# Shaping a nanobody against an HxlR-type helix-turn-helix protein

The target is an HxlR-type helix-turn-helix domain protein from Alphaproteobacteria. The site combines an arginine-rich helical surface with neighbouring strands and a proline-containing loop.

Target sequence: MKNQTTEPRLYDEDECAGCTGPEPIDILRFQRAIRAITGKWKIEIVCILVEGPLRFGELRRRLPGVTQHMLTEQLRDLANNGVVIRSAFAEIPPRVEYELSQAGIDLMPTLREMRDWMLKYEHQLTVS

Starting nanobody: EVQLVESGGGLVQPGGSLRLSCAASGFTFDEYYMSWVRQAPGKGLEWVATILFEGDETYYVDSVKGRFTISRDNAKKSLYLQMNSLRAEDTAVYYCARHPDTVRSAEEFYKLIHRGQGTLVTVSS

This is the structural model for those sequences.
């Protein structure tokens, strides 16, 4: 008999297209995670901010080739996404700093595993 | 060469208004925070206001909040200070300043700013 069993399962198959395990892939959540860090300069900014809070000029100097406009937009996106925290202090002189949120900090192990995966297979992968 | 040229100062009665302007040249204007600082007779420099790259955020010393408005026009490479409800205590030479972005203290800030020659504002009855 080639037909699959008709016995009901504990989880809804509509929640995981093509998945049959106890931890189905949630494609929409994965896509949201990827979008949070996709784009020019975002991963670089996150990696630099691991060292702690930095001002705009300090970030820019560590990102050769980034324009003021591009860095402003990427920081705004990362702050809107909750990966970066922007803090503004009305002191003399005014101080604006950027730092990783806890979500940004906890993203680092995931990024390191992605880097390790690429290093292991870079001779087999076709990604430019 | 960095050049900052302030204008718009003058004599005004208490409660009056003035608008200061600053023409900037010799650097990429939109890449810098810009500030107004002032120096009252016989006193040191006092920071007044700062505006960020695109004009979207502004900061003021407490004594001018609600009365002064800093603005910028990056296309014209110009900085402005609208001063309303002027008081005798606002009498000073006002300087347009390119804001240094990495200083740690007020003392270091005043030493490192690039500023123009200033424009005199006198508030007197």
């Amino acid at each position: 008999m080639k037909n699959q069993t008709t016995e009901p399962r504990l989880y809804d198959e509509d929640e995981c297209a093509g998945c049959t395990g106890p931890e189905p892939i949630d494609i929409l959540r994965f896509q949201r995670a990827i979008r949070a860090i996709t784009g020019k300069w975002k991963i670089e900014i996150v990696c630099i901010l691991v060292e702690g809070p930095l001002r705009f000029g300090e970030l820019r100097r560590r990102l050769p080739g980034v324009t003021q406009h591009m860095l402003t937009e990427q920081l705004r996106d990362l702050a809107n996404n909750g990966v970066v925290i922007r803090s503004a202090f009305a002191e003399i002189p005014p101080r604006v700093e950027y730092e990783l949120s806890q979500a940004g900090i906890d993203l680092m192990p995931t990024l390191r595993e992605m880097r390790d995966w690429m290093l292991k297979y870079e001779h087999q992968l076709t990604v430019s | 060469e960095v050049q900052l040229v302030e204008s718009g100062g003058g004599l005004v009665q208490p409660g009056g208004s003035l608008r200061l302007s600053c023409a900037a040249s010799g650097f990429t204007f939109d890449e810098y925070y810009m500030s107004w600082v002032r120096q009252a007779p016989g006193k040191g420099l006092e920071w007044v206001a700062t505006i960020l790259f695109e004009g979207d955020e502004t900061y003021y010393v407490d004594s001018v909040k609600g009365r002064f408005t800093i603005s910028r026009d990056n296309a014209k490479k110009s900085l402005y200070l609208q001063m309303n409800s002027l008081r005798a205590e606002d009498t000073a030479v006002y300087y347009c300043a390119r804001h240094p972005d990495t200083v740690r203290s007020a003392e270091e800030f005043y030493k490192l700013i690039h500023r123009g020659q200033g424009t005199l504002v006198t508030v007197s009855s």

Every structure and effect on binding described here is computed by a model rather than measured. Numbering is sequential along each chain and follows no antibody scheme. Target residues are labelled as such, and all others belong to the nanobody, whose binding loops are CDR1, CDR2 and CDR3. Each step edits the running best, initially the starting nanobody.

## CDR3 and its neighbouring loops

Problem 1. Asp101 in CDR3 grazes target Arg55 and Gly57. What does Asp101Trp do?

Solution. It is predicted to impair binding greatly and is dropped. The model cannot place this variant with confidence. A bulky indole probably fits poorly where a small acid lies beside a basic surface.

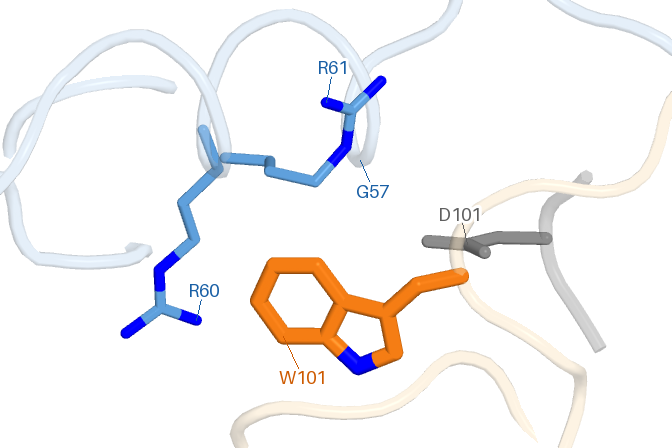
Asp101Trp near target Gly57, Arg60 and Arg61, with the old side chain gray, the new one orange and target residues blue. These views use one predicted model apiece and draw its polar contacts as dashes; the discussion ignores those that don't recur across predictions.

Problem 2. Glu31 in CDR1 forms a salt bridge with target Arg60, Phe53 in CDR2 rests against target Phe56 and Gln68, and Ala106 in CDR3 meets target Ile92. How do Glu31Asp, Phe53Leu and Ala106Ser fare together?

Solution. They bring a large predicted loss and are discarded. No reliable pose emerges. Losing an aromatic ring or putting a hydroxyl beside isoleucine could hurt, but no edit is isolated.

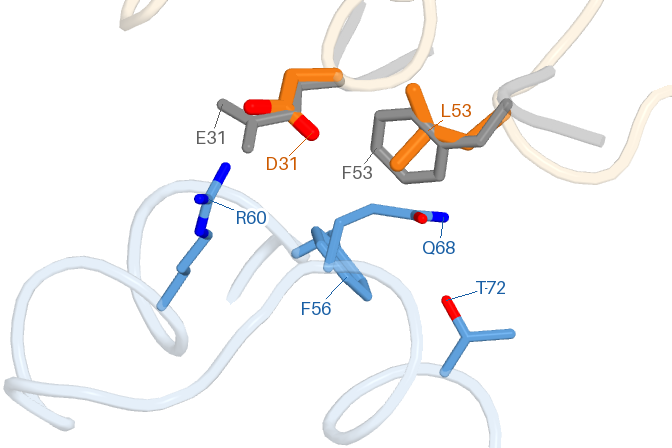
Phe53Leu and Glu31Asp, overlaid on the earlier pose, with target Phe56, Arg60, Gln68 and Thr72.

Problem 3. Glu107 in CDR3 has no lasting contact with the target. Does Glu107Ala matter?

Solution. It is predicted to improve binding and joins the running best. Alanine makes no lasting contact either, so direct contacts do not explain the result.

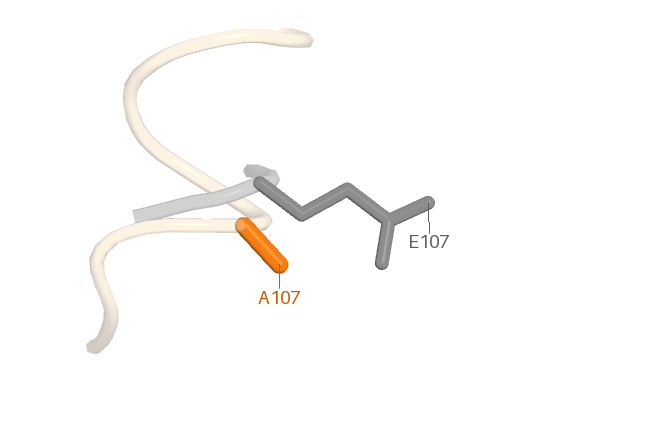
Glu107Ala, with no target residue close enough to draw.

## Along the target's helical surface

Problem 4. In CDR3, Thr102 lies against target Arg55 and Gly57. Val103 touches target Pro93 and hydrogen-bonds through its backbone to target Arg55, while Ile113 has no steady partner. What follows from Thr102Ser, Val103Ala and Ile113Met?

Solution. The set is expected to hurt badly and is not kept. Ser102 loses its contacts, Ala103 retains only the backbone bond, and Asp101 loses hydrogen bonds that the running best makes to target Arg55 and Phe56. New CDR2 contacts with target His69, Arg76 and Ala88 apparently cannot compensate.

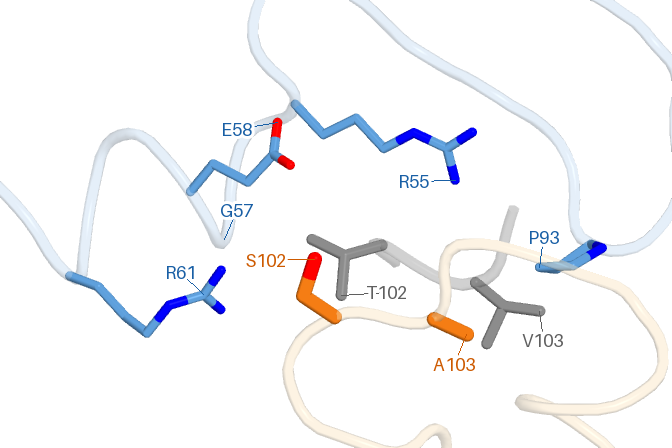
Thr102Ser and Val103Ala with target Arg55, Gly57, Glu58, Arg61 and Pro93.

Problem 5. In CDR1, the backbone of Asp30 bonds to target Gln68, and Tyr33 brushes target Pro94 and Val96. What happens with Asp30Thr and Tyr33Ala?

Solution. Binding is predicted to weaken sharply, so the running best stands. The placement is uncertain. Removing either a negative charge or a ring that supports nearby loops might be responsible.

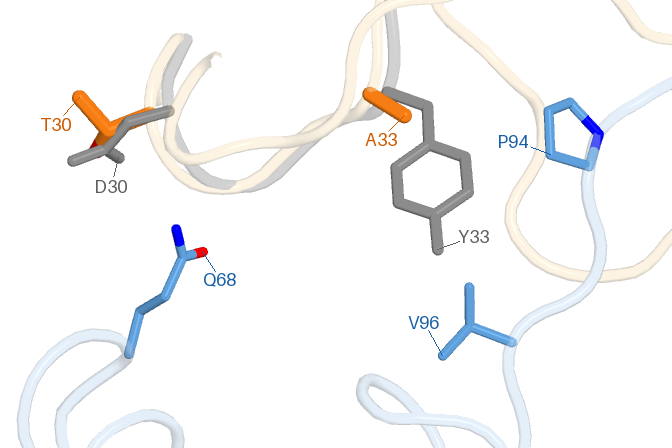
Asp30Thr and Tyr33Ala, overlaid on the earlier pose, with target Gln68, Pro94 and Val96.

Problem 6. Val103 meets target Arg55 with its backbone and also leans on target Pro93. What does Val103Ala do alone?

Solution. It gives a large predicted loss and is dropped. There is no dependable pose to inspect, but alanine also lacks the proline contact in step 4, suggesting that valine's branched side chain helps seat CDR3.

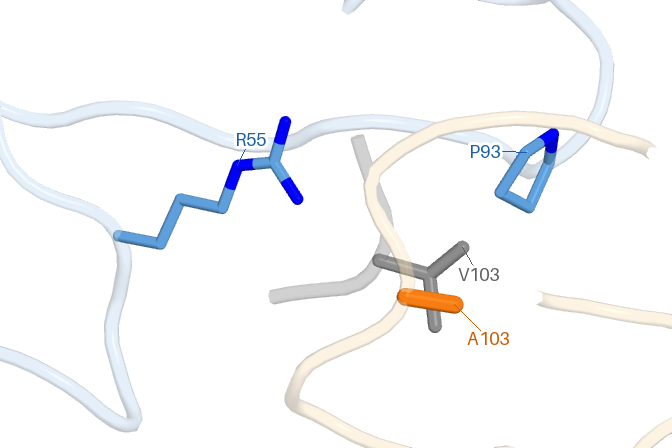
Val103Ala with target Arg55 and Pro93.

Problem 7. Thr102 sits against target Arg55 and Gly57. What about Thr102Ser alone, which removes one methyl group?

Solution. The edit is predicted to impair binding severely and is set aside. Serine bonds to target Arg61, but Asp101 loses its hydrogen bonds to target Arg55, Phe56 and Gly57. In this background, threonine may hold its neighbour in place.

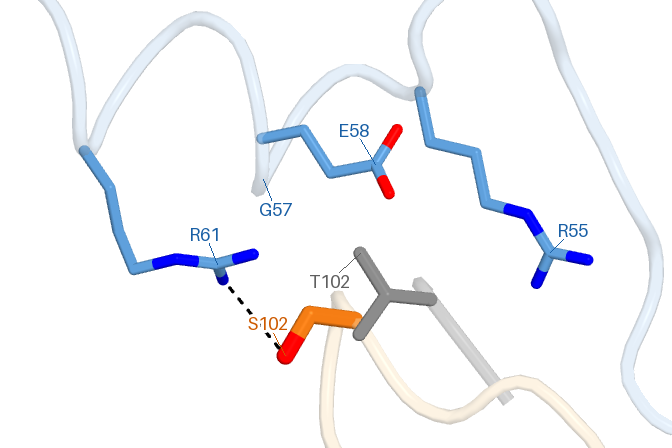
Thr102Ser with target Arg55, Gly57, Glu58 and Arg61.

## The target's arginines and proline loop

Problem 8. Glu31 pairs with target Arg60. Tyr33 lightly touches target Pro94 and Val96, and Ser105 in CDR3 skims target Ile92 and Pro93. How do Glu31Gln, Tyr33Phe and Ser105Leu fare?

Solution. A large predicted loss leaves the running best unchanged. The model settles on no clear pose. Glutamine cannot form the salt bridge, though the missing hydroxyl or the bulkier leucine could also matter.

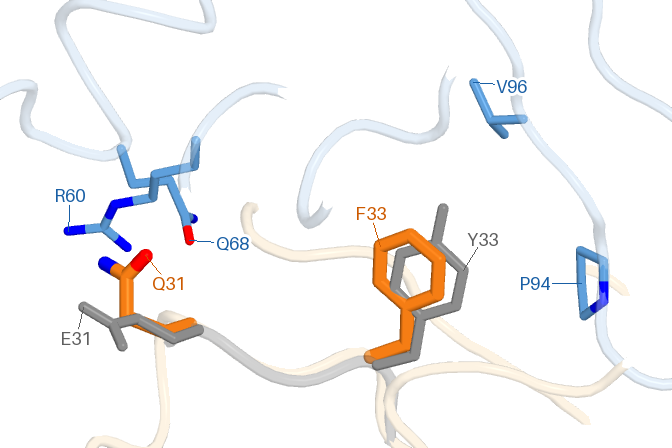
Glu31Gln and Tyr33Phe, overlaid on the earlier pose, with target Arg60, Gln68, Pro94 and Val96.

Problem 9. Glu31 bridges to target Arg60, His99 in CDR3 contacts target Pro93, and Ala107 has no steady partner. What comes of Glu31Asp, His99Phe and Ala107Glu?

Solution. They are expected to hurt greatly and are discarded. No trustworthy pose results. Reversing step 3 plausibly contributes, and phenylalanine lacks histidine's polar nitrogens, but the effects cannot be separated.

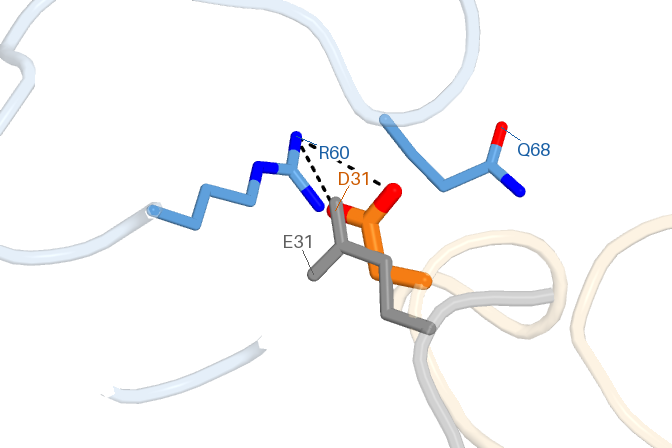
Glu31Asp with target Arg60 and Gln68.

Problem 10. Tyr59 in CDR2 rests on target Ala90 and Pro94. What does Tyr59Phe do?

Solution. It is predicted to weaken binding and is not kept. The ring adds contacts with target Ala88 and Val96, while Asp101 loses its bond to the backbone of target Phe56. The hydroxyl may help maintain an orientation that suits both patches.

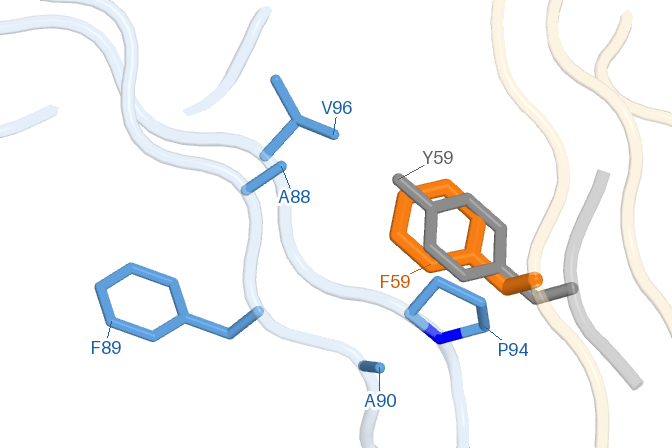
Tyr59Phe with target Ala88, Phe89, Ala90, Pro94 and Val96.

Problem 11. Glu31 pairs with target Arg60, Gly55 in CDR2 has no lasting contact, and Thr102 touches target Arg55 and Gly57. What follows from Glu31Asp, Gly55Asp and Thr102Ser?

Solution. The result is a predicted gain, and all three enter the running best. Asp31 keeps the salt bridge, Asp55 adds one to target Arg76, and Glu54 bonds to target Tyr98. Ser102 and Asp101 engage target Arg61, although Asp101 loses the same hydrogen bonds as in step 7. Since Thr102Ser alone is expected to hurt, the new acid at 55 is a plausible, unproven source of the gain.

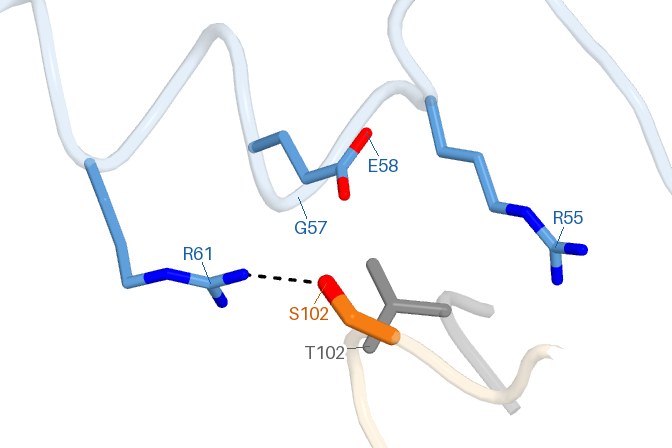
Thr102Ser with target Arg55, Gly57, Glu58 and Arg61.

## Polar and aromatic positions across the loops

Problem 12. Neither Asp56 in CDR2 nor Pro100 in CDR3 steadily touches the target. What do Asp56Asn and Pro100Ser do?

Solution. The pair is predicted to strengthen binding and is carried forward. Neither new residue makes a lasting contact, but Asp101 trades its bridge to target Arg61 for renewed hydrogen bonds to target Arg55, Phe56 and Gly57. Removing the adjacent proline may let the loop settle, though neither edit is tested alone.

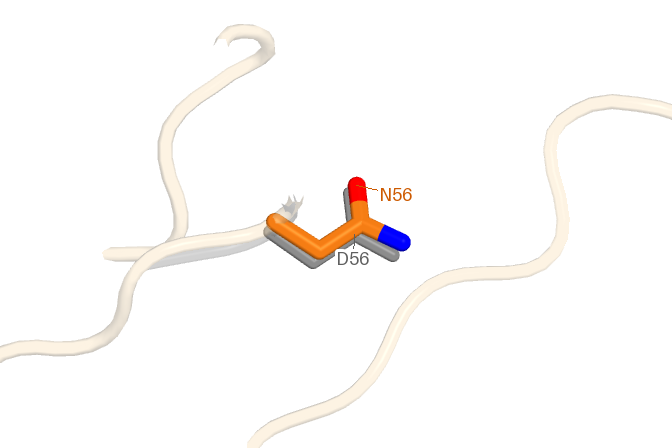
Asp56Asn, with no target residue near enough to show.

Problem 13. Asp31 pairs with target Arg60, and Thr50 in CDR2 touches target Pro94. Asp101 bonds to target Arg55 and the backbone of target Phe56 and Gly57. How do Asp31Glu, Thr50Pro and Asp101Gln fare?

Solution. They are predicted to impair binding greatly and are dropped. Pro50 keeps the proline contact, but Glu31 and Gln101 leave their partners for target Gln68, and His99 loses target Pro93. Together with step 1, this suggests that position 101 needs a short acid, though proline could also distort its strand.

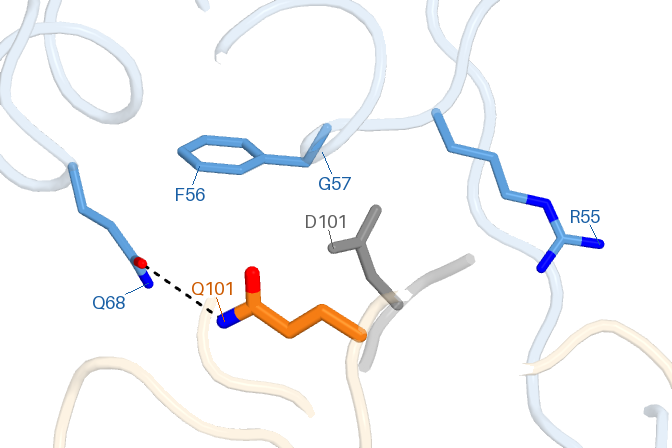
Asp101Gln with target Arg55, Phe56, Gly57 and Gln68.

Problem 14. Asp31 forms a salt bridge with target Arg60. What does Asp31Gln do alone?

Solution. It is expected to hurt, so aspartate stays. Glutamine lies against target Gln68 instead, and Glu54 loses its bond to target Tyr98. The neutral amide apparently cannot replace the charge pair.

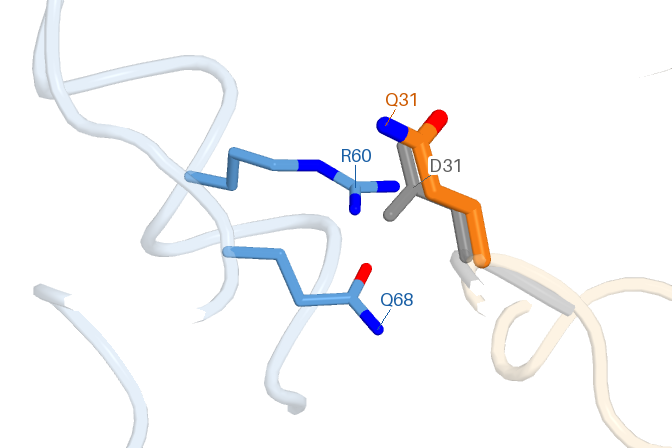
Asp31Gln with target Arg60 and Gln68.

Problem 15. With Asp31 bridging to target Arg60 and His99 against target Pro93, what comes of Asp31Glu and His99Tyr?

Solution. A predicted loss keeps both out of the running best. Both contacts survive, and Glu31 also reaches target Gln68, so the contacts leave this outcome unexplained.

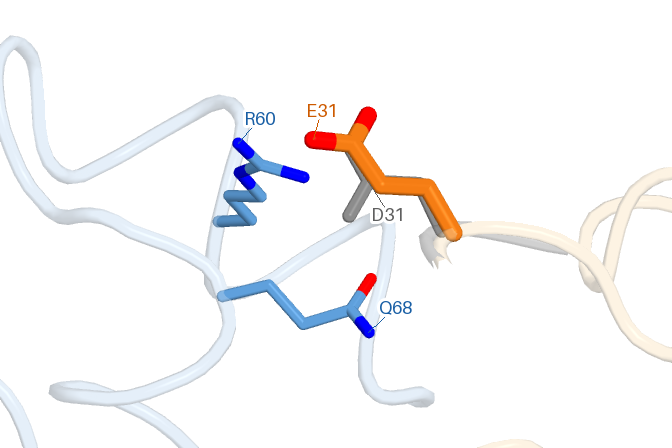
Asp31Glu with target Arg60 and Gln68.

Problem 16. Tyr59 meets target Ala90 and Pro94, and Ser102 grazes target Arg55, Gly57 and Arg61. Phe109 in CDR3 covers target Ile92 and Pro93. What happens with Tyr59Phe, Ser102Tyr and Phe109Asp?

Solution. Binding is predicted to weaken sharply, and none is kept. Asp109 leaves the hydrophobic loop to pair with target Arg55, while Tyr110 takes its place. Tyr102 meets target Gly57, and Phe59 swaps target Ala90 for target Ala88. Asp101 loses bonds to target Arg55 and Phe56, and Val103 loses target Pro93. A displaced CDR3 may compound the loss predicted in step 10.

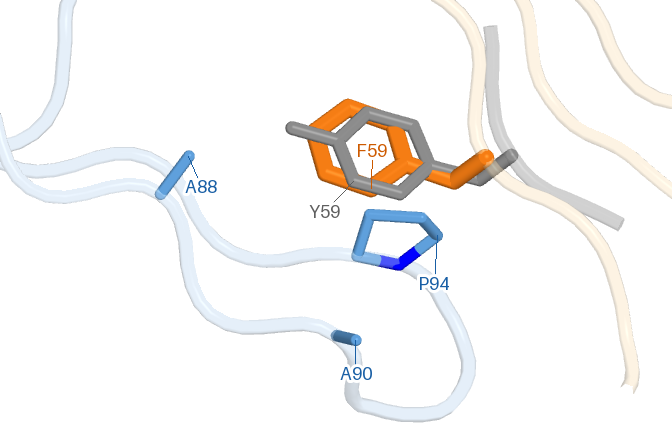
Tyr59Phe with target Ala88, Ala90 and Pro94.

## The whole interface

The overall best comes from step 12 and carries Glu31Asp, Gly55Asp, Asp56Asn, Pro100Ser, Thr102Ser and Glu107Ala. It shows a large predicted gain over the start, with moderate confidence in the modelled interface.

Final nanobody: EVQLVESGGGLVQPGGSLRLSCAASGFTFDDYYMSWVRQAPGKGLEWVATILFEDNETYYVDSVKGRFTISRDNAKKSLYLQMNSLRAEDTAVYYCARHSDSVRSAAEFYKLIHRGQGTLVTVSS

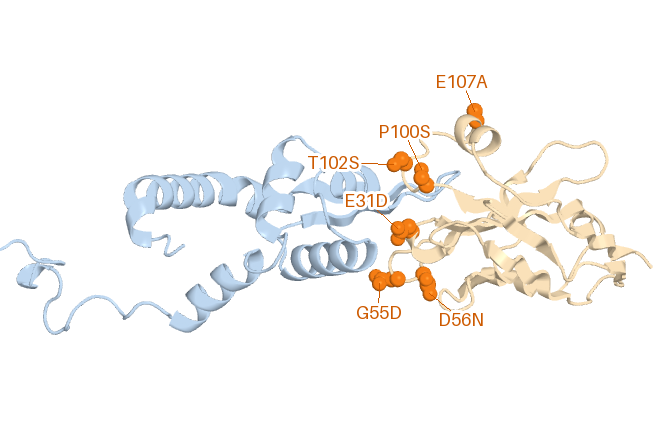
The final complex, with the target pale blue, the nanobody pale orange and side chains that differ from the start as orange spheres.

The predictions favor acids facing the target's arginines: Asp31 at target Arg60, Asp55 at target Arg76 and the unedited Glu57 at target Arg86. They also favor a short acid at 101, bonded to the backbone of target Phe56 and Gly57. Around the target loop from Ala90 to Pro94, they favor nonpolar and aromatic surfaces. Single edits support Val103 and Tyr59, while the case for Trp47, His99, Ala106 and Phe109 is less direct.

The predictions argue against neutralizing 31, enlarging 101, trimming 103 or removing the hydroxyl at 59. They prefer alanine to glutamate at 107, so extra acid is not useful everywhere, and they accept serine at 102 only alongside certain other edits.